Designing a minibinder against a Phd/YefM family antitoxin

The surface our binder covers is largely helical, with leucines and other nonpolar side chains set among many charged ones. It lies in the C-terminal half of the target, a type II toxin-antitoxin system Phd/YefM family antitoxin from Bacillota. Every structure and every effect on binding here is computed, a judgment drawn from a predicted interface with nothing measured.

Here is the target: MIIKSSTTLRNDYTQISNLAHEKQEPIYITKNGEGDLVIMSIDAFERREELIRLKAQLDAAEQSRLSGEPTVSIDEARKRLAKKYDV

And here is the starting binder, 91 residues long: SEEEEKEEDFKILKKLLEILKKQEELPPDIRKLIDRKMEGATPDDVSHLVEILMILADYLMEEAKKNGEDSDSVETVRRVISFFEERFRSR

Predicted starting complex, target first:
Amino acid sequence: MIIKSSTTLRNDYTQISNLAHEKQEPIYITKNGEGDLVIMSIDAFERREELIRLKAQLDAAEQSRLSGEPTVSIDEARKRLAKKYDV
Amino acid sequence: SEEEEKEEDFKILKKLLEILKKQEELPPDIRKLIDRKMEGATPDDVSHLVEILMILADYLMEEAKKNGEDSDSVETVRRVISFFEERFRSR
């Protein structure tokens, strides 16, 4: 966990920015000893959103299996992948 | 028979998923989630394994291309997709 003060953010934005980009981790900003902000590089944030979406897709597939709902046919899956990835 | 065909399809899909699951670009907690979903699967779940394969192939291709369009990971995912397409063409 990377923790920095709001004073550090105000006085040394470059240090905060470099840490966020190099570590690709959230930086927690404190103000008066309390948590105030979370700072992330745009890339780190977008990657986090992508992983949330991936987990949701896998959970949805599991729910379809458990409920017996229709899923994509093997033939439809084959056609989609072949078109998308030139196979 | 149809039951024998479903069993063979299931075994093939599990092998393809094992290959995809082991790619370095797959986060460990996602790999563990896939392990749990595969552990509970039976030959009656072939369509659901195909859905998982599509989800993983899409994710891994996008992640692996960050290391170059000709990286080892891109080639591996492409070969899995090619094998899947050829093997199931007449299904």
């Amino acid at each position: 966990m990377i923790i920095k003060s709001s004073t550090t953010l105000r006085n040394d934005y470059t240090q905060i920015s470099n840490l966020a980009h190099e570590k690709q981790e959230p930086i927690y900003i404190t103000k008066n000893g309390e948590g105030d902000l979370v700072i992330m590089s745009i890339d780190a944030f977008e990657r986090r959103e992508e992983l949330i979406r991936l987990k949701a897709q896998l959970d949805a597939a599991e729910q379809s299996r458990l409920s017996g709902e229709p899923t994509v046919s093997i033939d439809e899956a084959r056609k989609r992948l072949a078109k998308k990835y030139d196979v | 028979s149809e039951e024998e065909e479903k069993e063979e399809d299931f075994k093939i899909l599990k092998k393809l998923l094992e290959i995809l699951k082991k790619q370095e670009e797959l986060p460990p907690d996602i790999r563990k989630l896939i392990d749990r979903k595969m552990e509970g699967a039976t030959p009656d779940d072939v369509s659901h394994l195909v859905e998982i394969l599509m989800i993983l192939a899409d994710y891994l291709m996008e992640e692996a291309k960050k290391n170059g369009e000709d990286s080892d990971s891109v080639e591996t995912v492409r070969r899995v997709i090619s094998f899947f397409e050829e093997r199931f063409r007449s299904r």

The binder meets the target mainly through its second, third and fourth helices. We compare each mutant with the parent, meaning the best design so far. Both chains have charged and nonpolar residues with similar numbers, so I say whose is whose as we go.

Mutant 1. Adding Ser47→Asn/Glu63→Met to the binder should make binding tighter. Both sites are on helix 3. Ser47 only grazes the target's loop at Thr71 and Val72, while asparagine rests against Thr71. The binder's Glu63 sits near the target's Glu50, two negative charges side by side, and methionine replaces that pairing with a packing contact. Relief of repulsion is a plausible explanation, although we cannot divide the credit. This mutant becomes the parent.

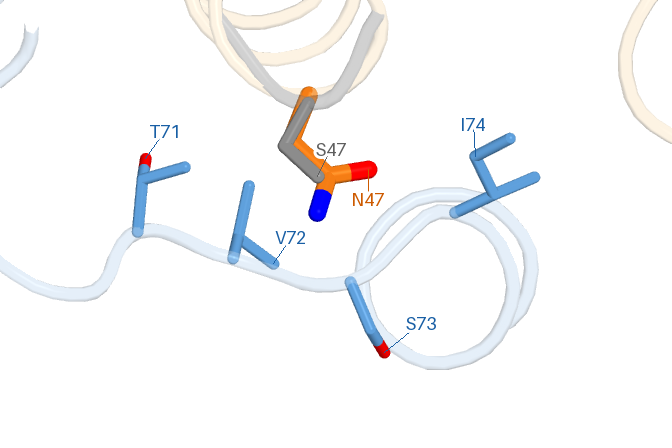
Ser47→Asn beside target Thr71, Val72, Ser73 and Ile74, with the old side chain in gray, the new one in orange and the target's residues in blue. Only one of the repeated predictions is pictured each time, with dashes for its possible hydrogen bonds; the discussion ignores those that don't recur across predictions.

Mutant 2. Here is the prediction for Glu85→Asn: binding is flat. On helix 4, the glutamate lies against the target's Arg78 and forms a salt bridge with it. Asparagine keeps the packing and offers a hydrogen bond instead, while the binder's Lys37 loses its salt bridge to target Asp59. A neutral polar partner seems to serve this arginine about as well as a charged one. We keep the parent.

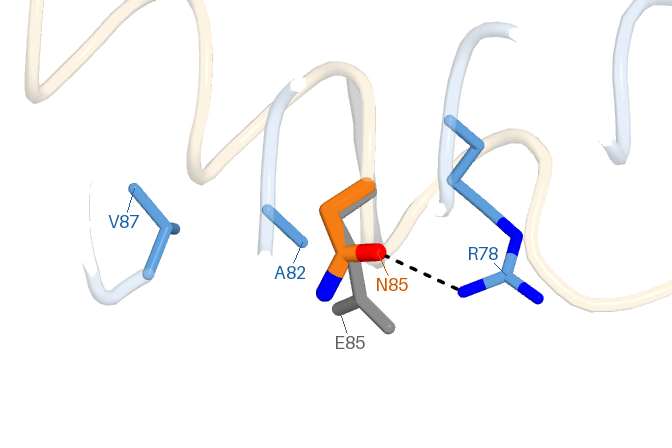
Glu85→Asn with target Arg78, Ala82 and Val87.

Mutant 3. Glu51→Arg/Glu85→Gln on the target is, by prediction, a probable wash. Position 51 on helix 3 still touches target Ala61, but its hydrogen bond moves from target Thr71 to Ser64. Gln85 gives up the salt bridge to target Arg78 for hydrogen bonds involving the backbone, and also reaches target Ala82. We seem to be trading polar contacts for others of similar worth, and the parent stays.

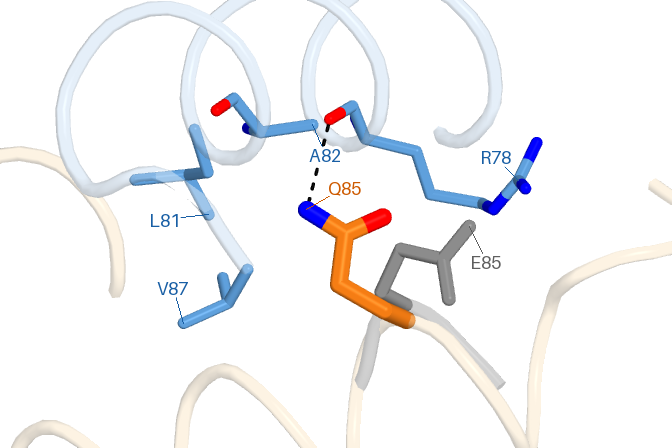
Glu85→Gln with target Arg78, Leu81, Ala82 and Val87.

Mutant 4. If Lys37→Gln goes ahead, we expect the parent to be outperformed as a binder. This helix 2 lysine hydrogen-bonds to the backbone of target Leu58, packs against Leu58 and Glu62, and pairs with Asp59. Glutamine retains everything except that salt bridge. Nearby, the binder's Ile34 gains contact with target Leu58, and the backbone of its Gly40 bonds to target Arg65. My inference is that the neutral side chain lets helix 2 settle more closely. We carry Gln37 forward.

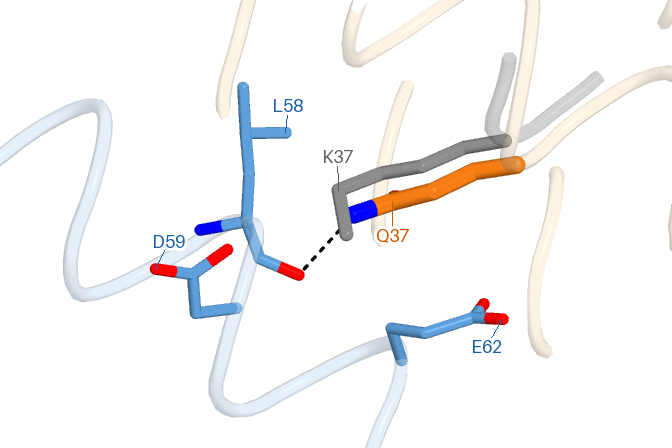
Lys37→Gln with target Leu58, Asp59 and Glu62.

Mutant 5. With Met54→Leu/Glu85→Asn, the modelled hold on the target is essentially unchanged. Met54, in the middle of helix 3, reaches the target's Val72, Ala77, Arg80 and Leu81. The shorter, branched leucine keeps all but Arg80. Asn85 again hydrogen-bonds to target Arg78, and now touches Val87 too. Most of the nonpolar packing survives, which may be why little happens. Neither mutation is kept.

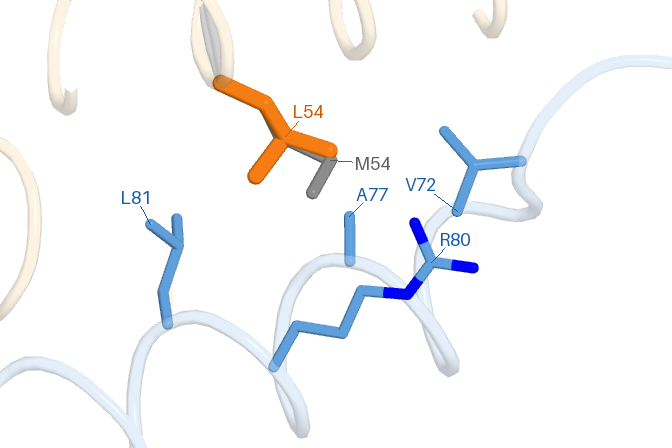
Met54→Leu with target Val72, Ala77, Arg80 and Leu81.

Mutant 6. Predicted binding after Arg78→Phe/Ile81→Arg is reduced. On helix 4, the binder's own Arg78 hydrogen-bonds to the backbone of target Tyr85, whereas phenylalanine finds no lasting partner. The binder's Ile81 nestles among target Leu81, Tyr85 and Val87. Arginine there bonds to the Tyr85 backbone but loses Val87, and it brings a charge into a nonpolar cluster. Either change could be costly, and we stay with the parent.

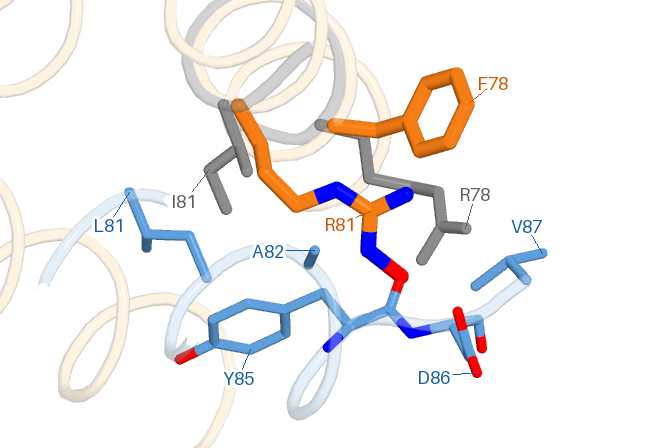
Ile81→Arg/Arg78→Phe with target Leu81, Ala82, Tyr85, Asp86 and Val87.

Mutant 7. Adding Gly40→Ala/Ser90→Pro should make no real difference to binding. Gly40, on helix 2, makes a backbone hydrogen bond to target Arg65, which alanine merely brushes. In the binder's tail, Ser90 has no regular contact, and proline only skims target Asp75 and Arg78. These look like peripheral changes, and the parent stands.

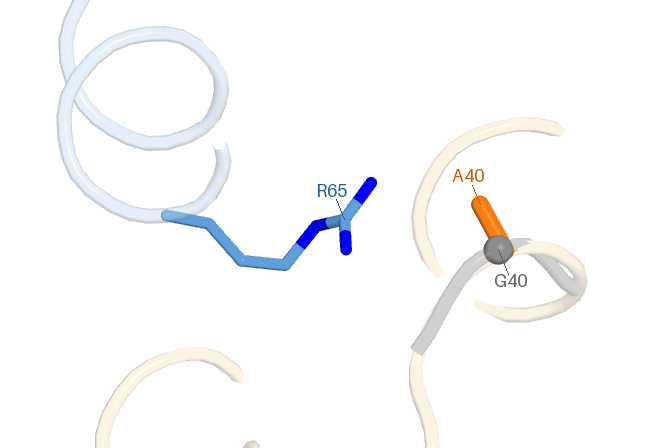
Gly40→Ala with target Arg65.

Mutant 8. The computed call for His48→Asn/Ala57→Ile/Phe88→Val is that binding stays level. On helix 3, Asn48 remains against target Arg65 but loses the histidine's packing and backbone hydrogen bond at target Ala61. Ile57 fills out toward target Leu81 and Tyr85, which alanine hardly reaches. On helix 4, Val88 preserves the contact with target Ile74 and adds Arg78. Gains and losses may cancel, and we take none of these forward.

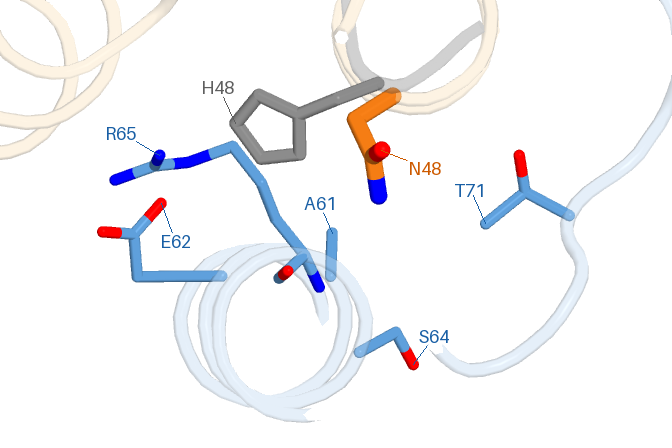
His48→Asn with target Ala61, Glu62, Ser64, Arg65 and Thr71.

Mutant 9. Met54→Leu/Arg89→Ile comes out of the prediction as a probable impairment. This time Leu54 misses both Val72 and Arg80 of the target. In the tail, Ile89 still lies against target Arg78 and removes a pairing of positive charges, which sounds helpful. But the binder's Val46 and Val50 both leave target Ile74, and its Lys66 loses a salt bridge to target Glu46. Since Leu54 is tolerated in mutant 5, we cannot simply blame it; the wider loss of contacts may matter more. The parent remains.

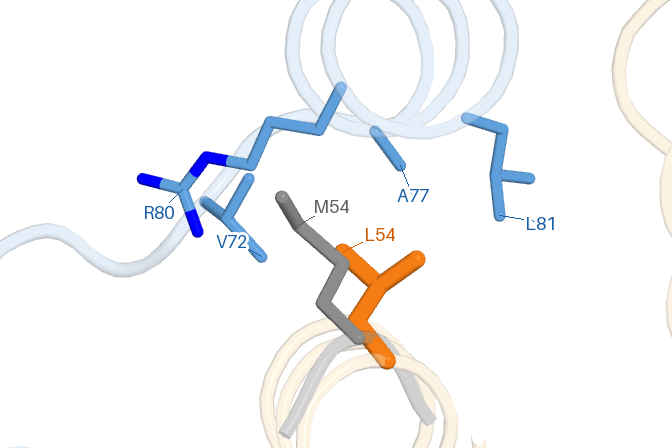
Met54→Leu with target Val72, Ala77, Arg80 and Leu81.

Mutant 10. If we make His48→Asn/Glu51→Leu/Glu62→Lys, the parent is predicted to be overtaken. All three are on helix 3. Asn48 holds on to target Arg65 and, this time, the hydrogen bond to the Ala61 backbone. Leu51 trades the glutamate's hydrogen bond to target Thr71 for packing across Ala61, Thr71 and Val72, a patch that suits a nonpolar side chain. Lys62 turns repulsion from target Glu50 into a salt bridge, though it comes near target Arg53. Packing and charge matching could both contribute, and all three mutations enter the new parent.

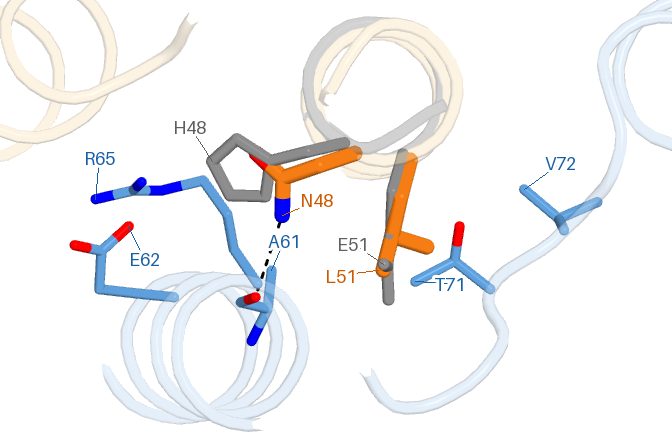
His48→Asn/Glu51→Leu with target Ala61, Glu62, Arg65, Thr71 and Val72.

Mutant 11. With Tyr59→Phe, the binder's predicted grip stays about the same. Either ring, projecting from helix 3, lies against the target's Glu50, Leu51 and Leu54. The binder's Lys66 slips off target Arg47, without evident cost. So the ring appears to do the work and the hydroxyl adds little. We keep the tyrosine.

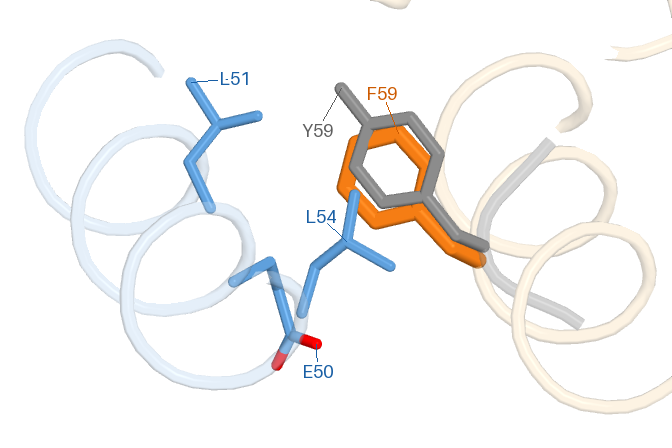
Tyr59→Phe with target Glu50, Leu51 and Leu54.

Mutant 12. Binding after Asn47→Phe/Met61→Glu is lower, according to the prediction. In this parent Asn47 only skirts the target's loop, and phenylalanine presses onto Ser73 and Ile74. Glu61, further along helix 3, still touches target Tyr85, but sets a charge where methionine offers a greasy surface. The binder's Asp58 also loses its hydrogen bond to that tyrosine, and its Leu51 leaves target Thr71. Contacts gained elsewhere apparently do not compensate. Both mutations are dropped.

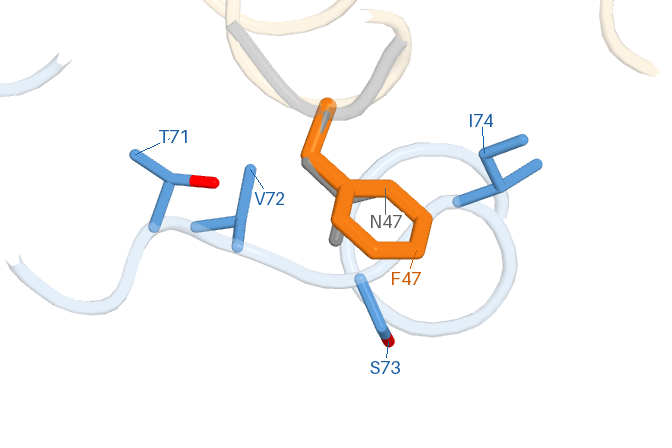
Asn47→Phe with target Thr71, Val72, Ser73 and Ile74.

Mutant 13. Adding Glu25→Asp should leave binding where it is. This residue sits in a binder loop, and neither acid makes sustained contact with the target. A few contacts shift elsewhere, with target Leu51 touching the binder's Ile30 in place of its Tyr59. Such shuffling evidently can occur with no change in outcome, so we should read it cautiously. The parent is retained.

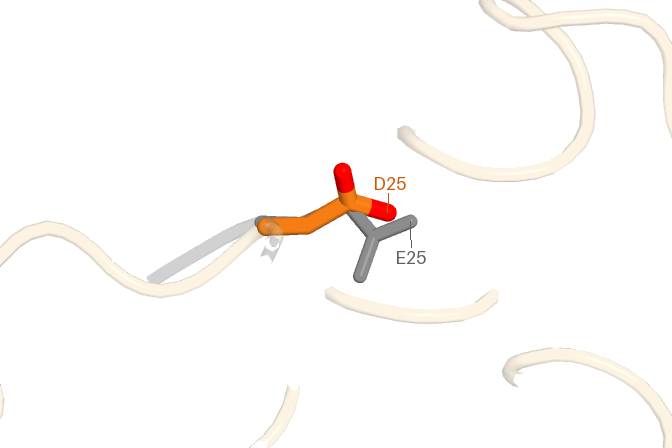
Glu25→Asp, with no target residue near enough to be drawn.

Mutant 14. Here is the forecast for Asn48→Gln/Leu51→Phe/Ile81→Met: binding is down. The longer Gln48 hydrogen-bonds to target Glu62 and Arg65 instead of the Ala61 backbone. Phe51 keeps target Ala61 but loses Thr71 and Val72, and the binder's Met81 no longer reaches target Val87. Hydrogen bonds from the binder's Asp58 and Arg78 to target Tyr85 also vanish. Both nonpolar sites stay nonpolar, so shape may matter as well as greasiness, though no mutation is isolated. We return to the parent.

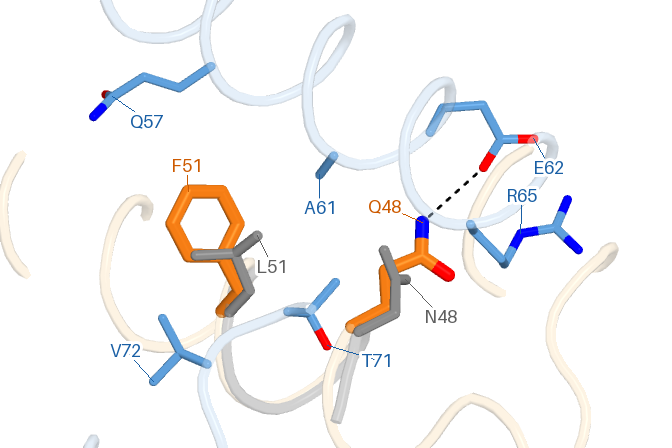
Asn48→Gln/Leu51→Phe with target Gln57, Ala61, Glu62, Arg65, Thr71 and Val72.

Mutant 15. For Ile34→Thr/Asp58→Ser/Met63→Lys, the model indicates a probable setback. On helix 2, the smaller Thr34 all but loses the isoleucine's contact with target Leu58. On helix 3, Asp58 forms a salt bridge to target Lys84 and a hydrogen bond to Tyr85, and serine makes neither. Lys63 replaces methionine's packing with a salt bridge to target Glu50, while the neighboring Lys62 stops packing there. The new charge pair seems unable to offset these losses, and the parent holds.

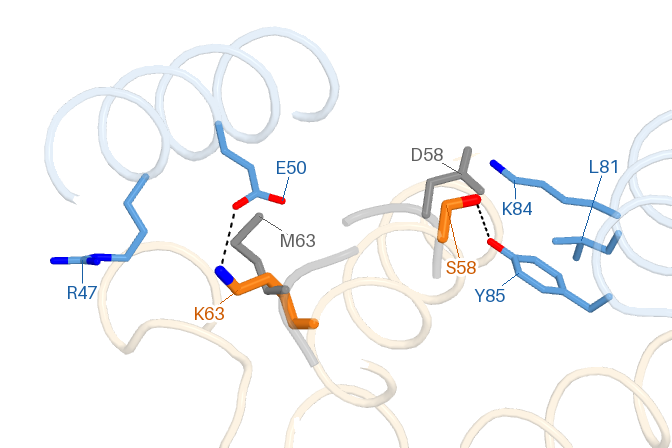
Asp58→Ser/Met63→Lys with target Arg47, Glu50, Leu81, Lys84 and Tyr85.

Mutant 16. If Asp58→Gly/Phe88→Gln goes ahead, the parent is expected to be the better binder by a wide margin. Glycine retains a backbone hydrogen bond to target Tyr85, but the salt bridge to Lys84 is gone, and glycine tends to destabilize a helix. Gln88 touches target Ile74 and Arg78, putting a polar group where a ring covers the isoleucine. The binder's Leu51 and Met54 also lose contacts with the target's loop. Both mutants lacking Asp58 fare worse, which suggests it matters, though each carries other changes. We discard this pair.

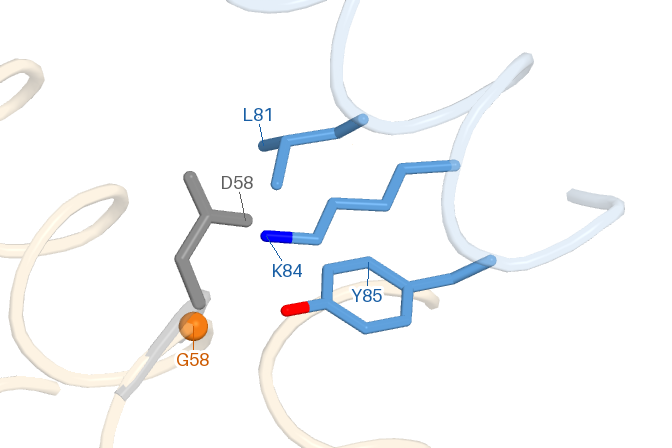
Asp58→Gly with target Leu81, Lys84 and Tyr85.

Mutant 17. With Glu5→Ile/Leu53→Met/Tyr59→Phe, the computed hold on the target hardly moves. Position 5, on helix 1, stays out of the interface. On helix 3, Leu53 has no stable contact and methionine just grazes target Leu81. Phe59 again matches the tyrosine's packing against target Glu50, Leu51 and Leu54. Little changes at the mutated sites, and the parent stays.

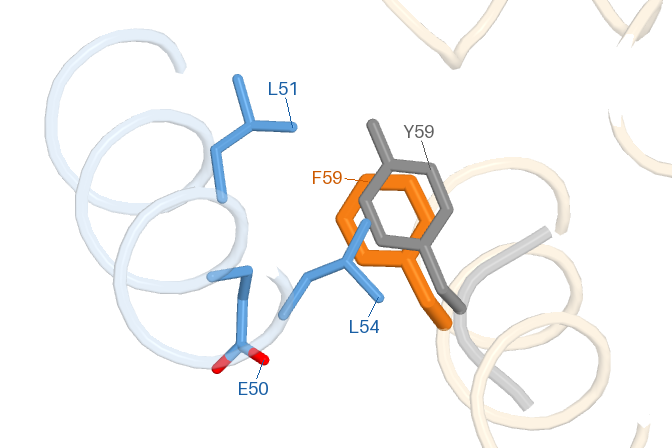
Tyr59→Phe with target Glu50, Leu51 and Leu54.

The best design overall is therefore mutant 10, which carries Lys37→Gln/Ser47→Asn/His48→Asn/Glu51→Leu/Glu62→Lys/Glu63→Met. It is predicted to bind far better than the starting design, and its interface is modelled with confidence.

Here is its sequence: SEEEEKEEDFKILKKLLEILKKQEELPPDIRKLIDRQMEGATPDDVNNLVLILMILADYLMKMAKKNGEDSDSVETVRRVISFFEERFRSR

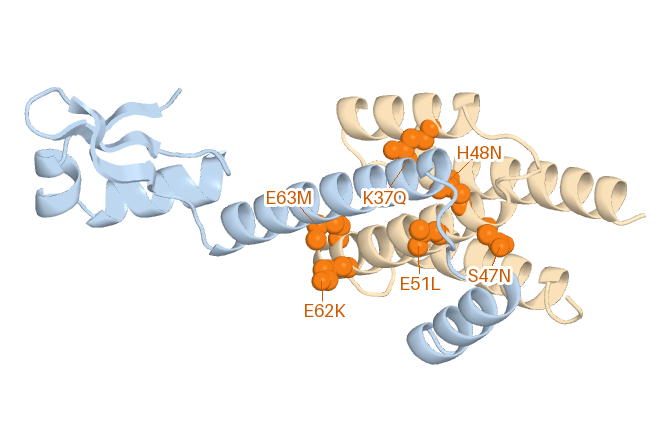
The whole final complex, with the target in pale blue, the binder in pale orange and the side chains that differ from the start as orange spheres.

So what does this target want? The predictions favor a long, well-fitted nonpolar face. The binder's Ile30, Leu33, Ile34, Ile52, Ile55 and an aromatic ring at 59 cover the target's Leu54 and Leu58. Leucine at binder position 51 fits against target Ala61, Thr71 and Val72. The binder's Met54, Met61, Ile81 and Phe84 cover the stretch from target Ala77 to Val87, and its Val46, Val50 and Phe88 gather around target Ile74.

Around that face, the predictions favor selective polar contacts: aspartate at binder position 58 for target Lys84 and Tyr85, glutamine at 37 for the backbone of target Leu58, and lysine at 62 with methionine at 63 beside target Glu50. Binder position 85 accepts glutamate, asparagine or glutamine, so not every salt bridge is needed.

They argue against acids facing target Glu50 and against stripping away the binder's Asp58. More tentatively, since these mutations come in combinations, they discourage charges at binder positions 61 and 81, a bulky ring at 51, and polar replacements at 34 and 88.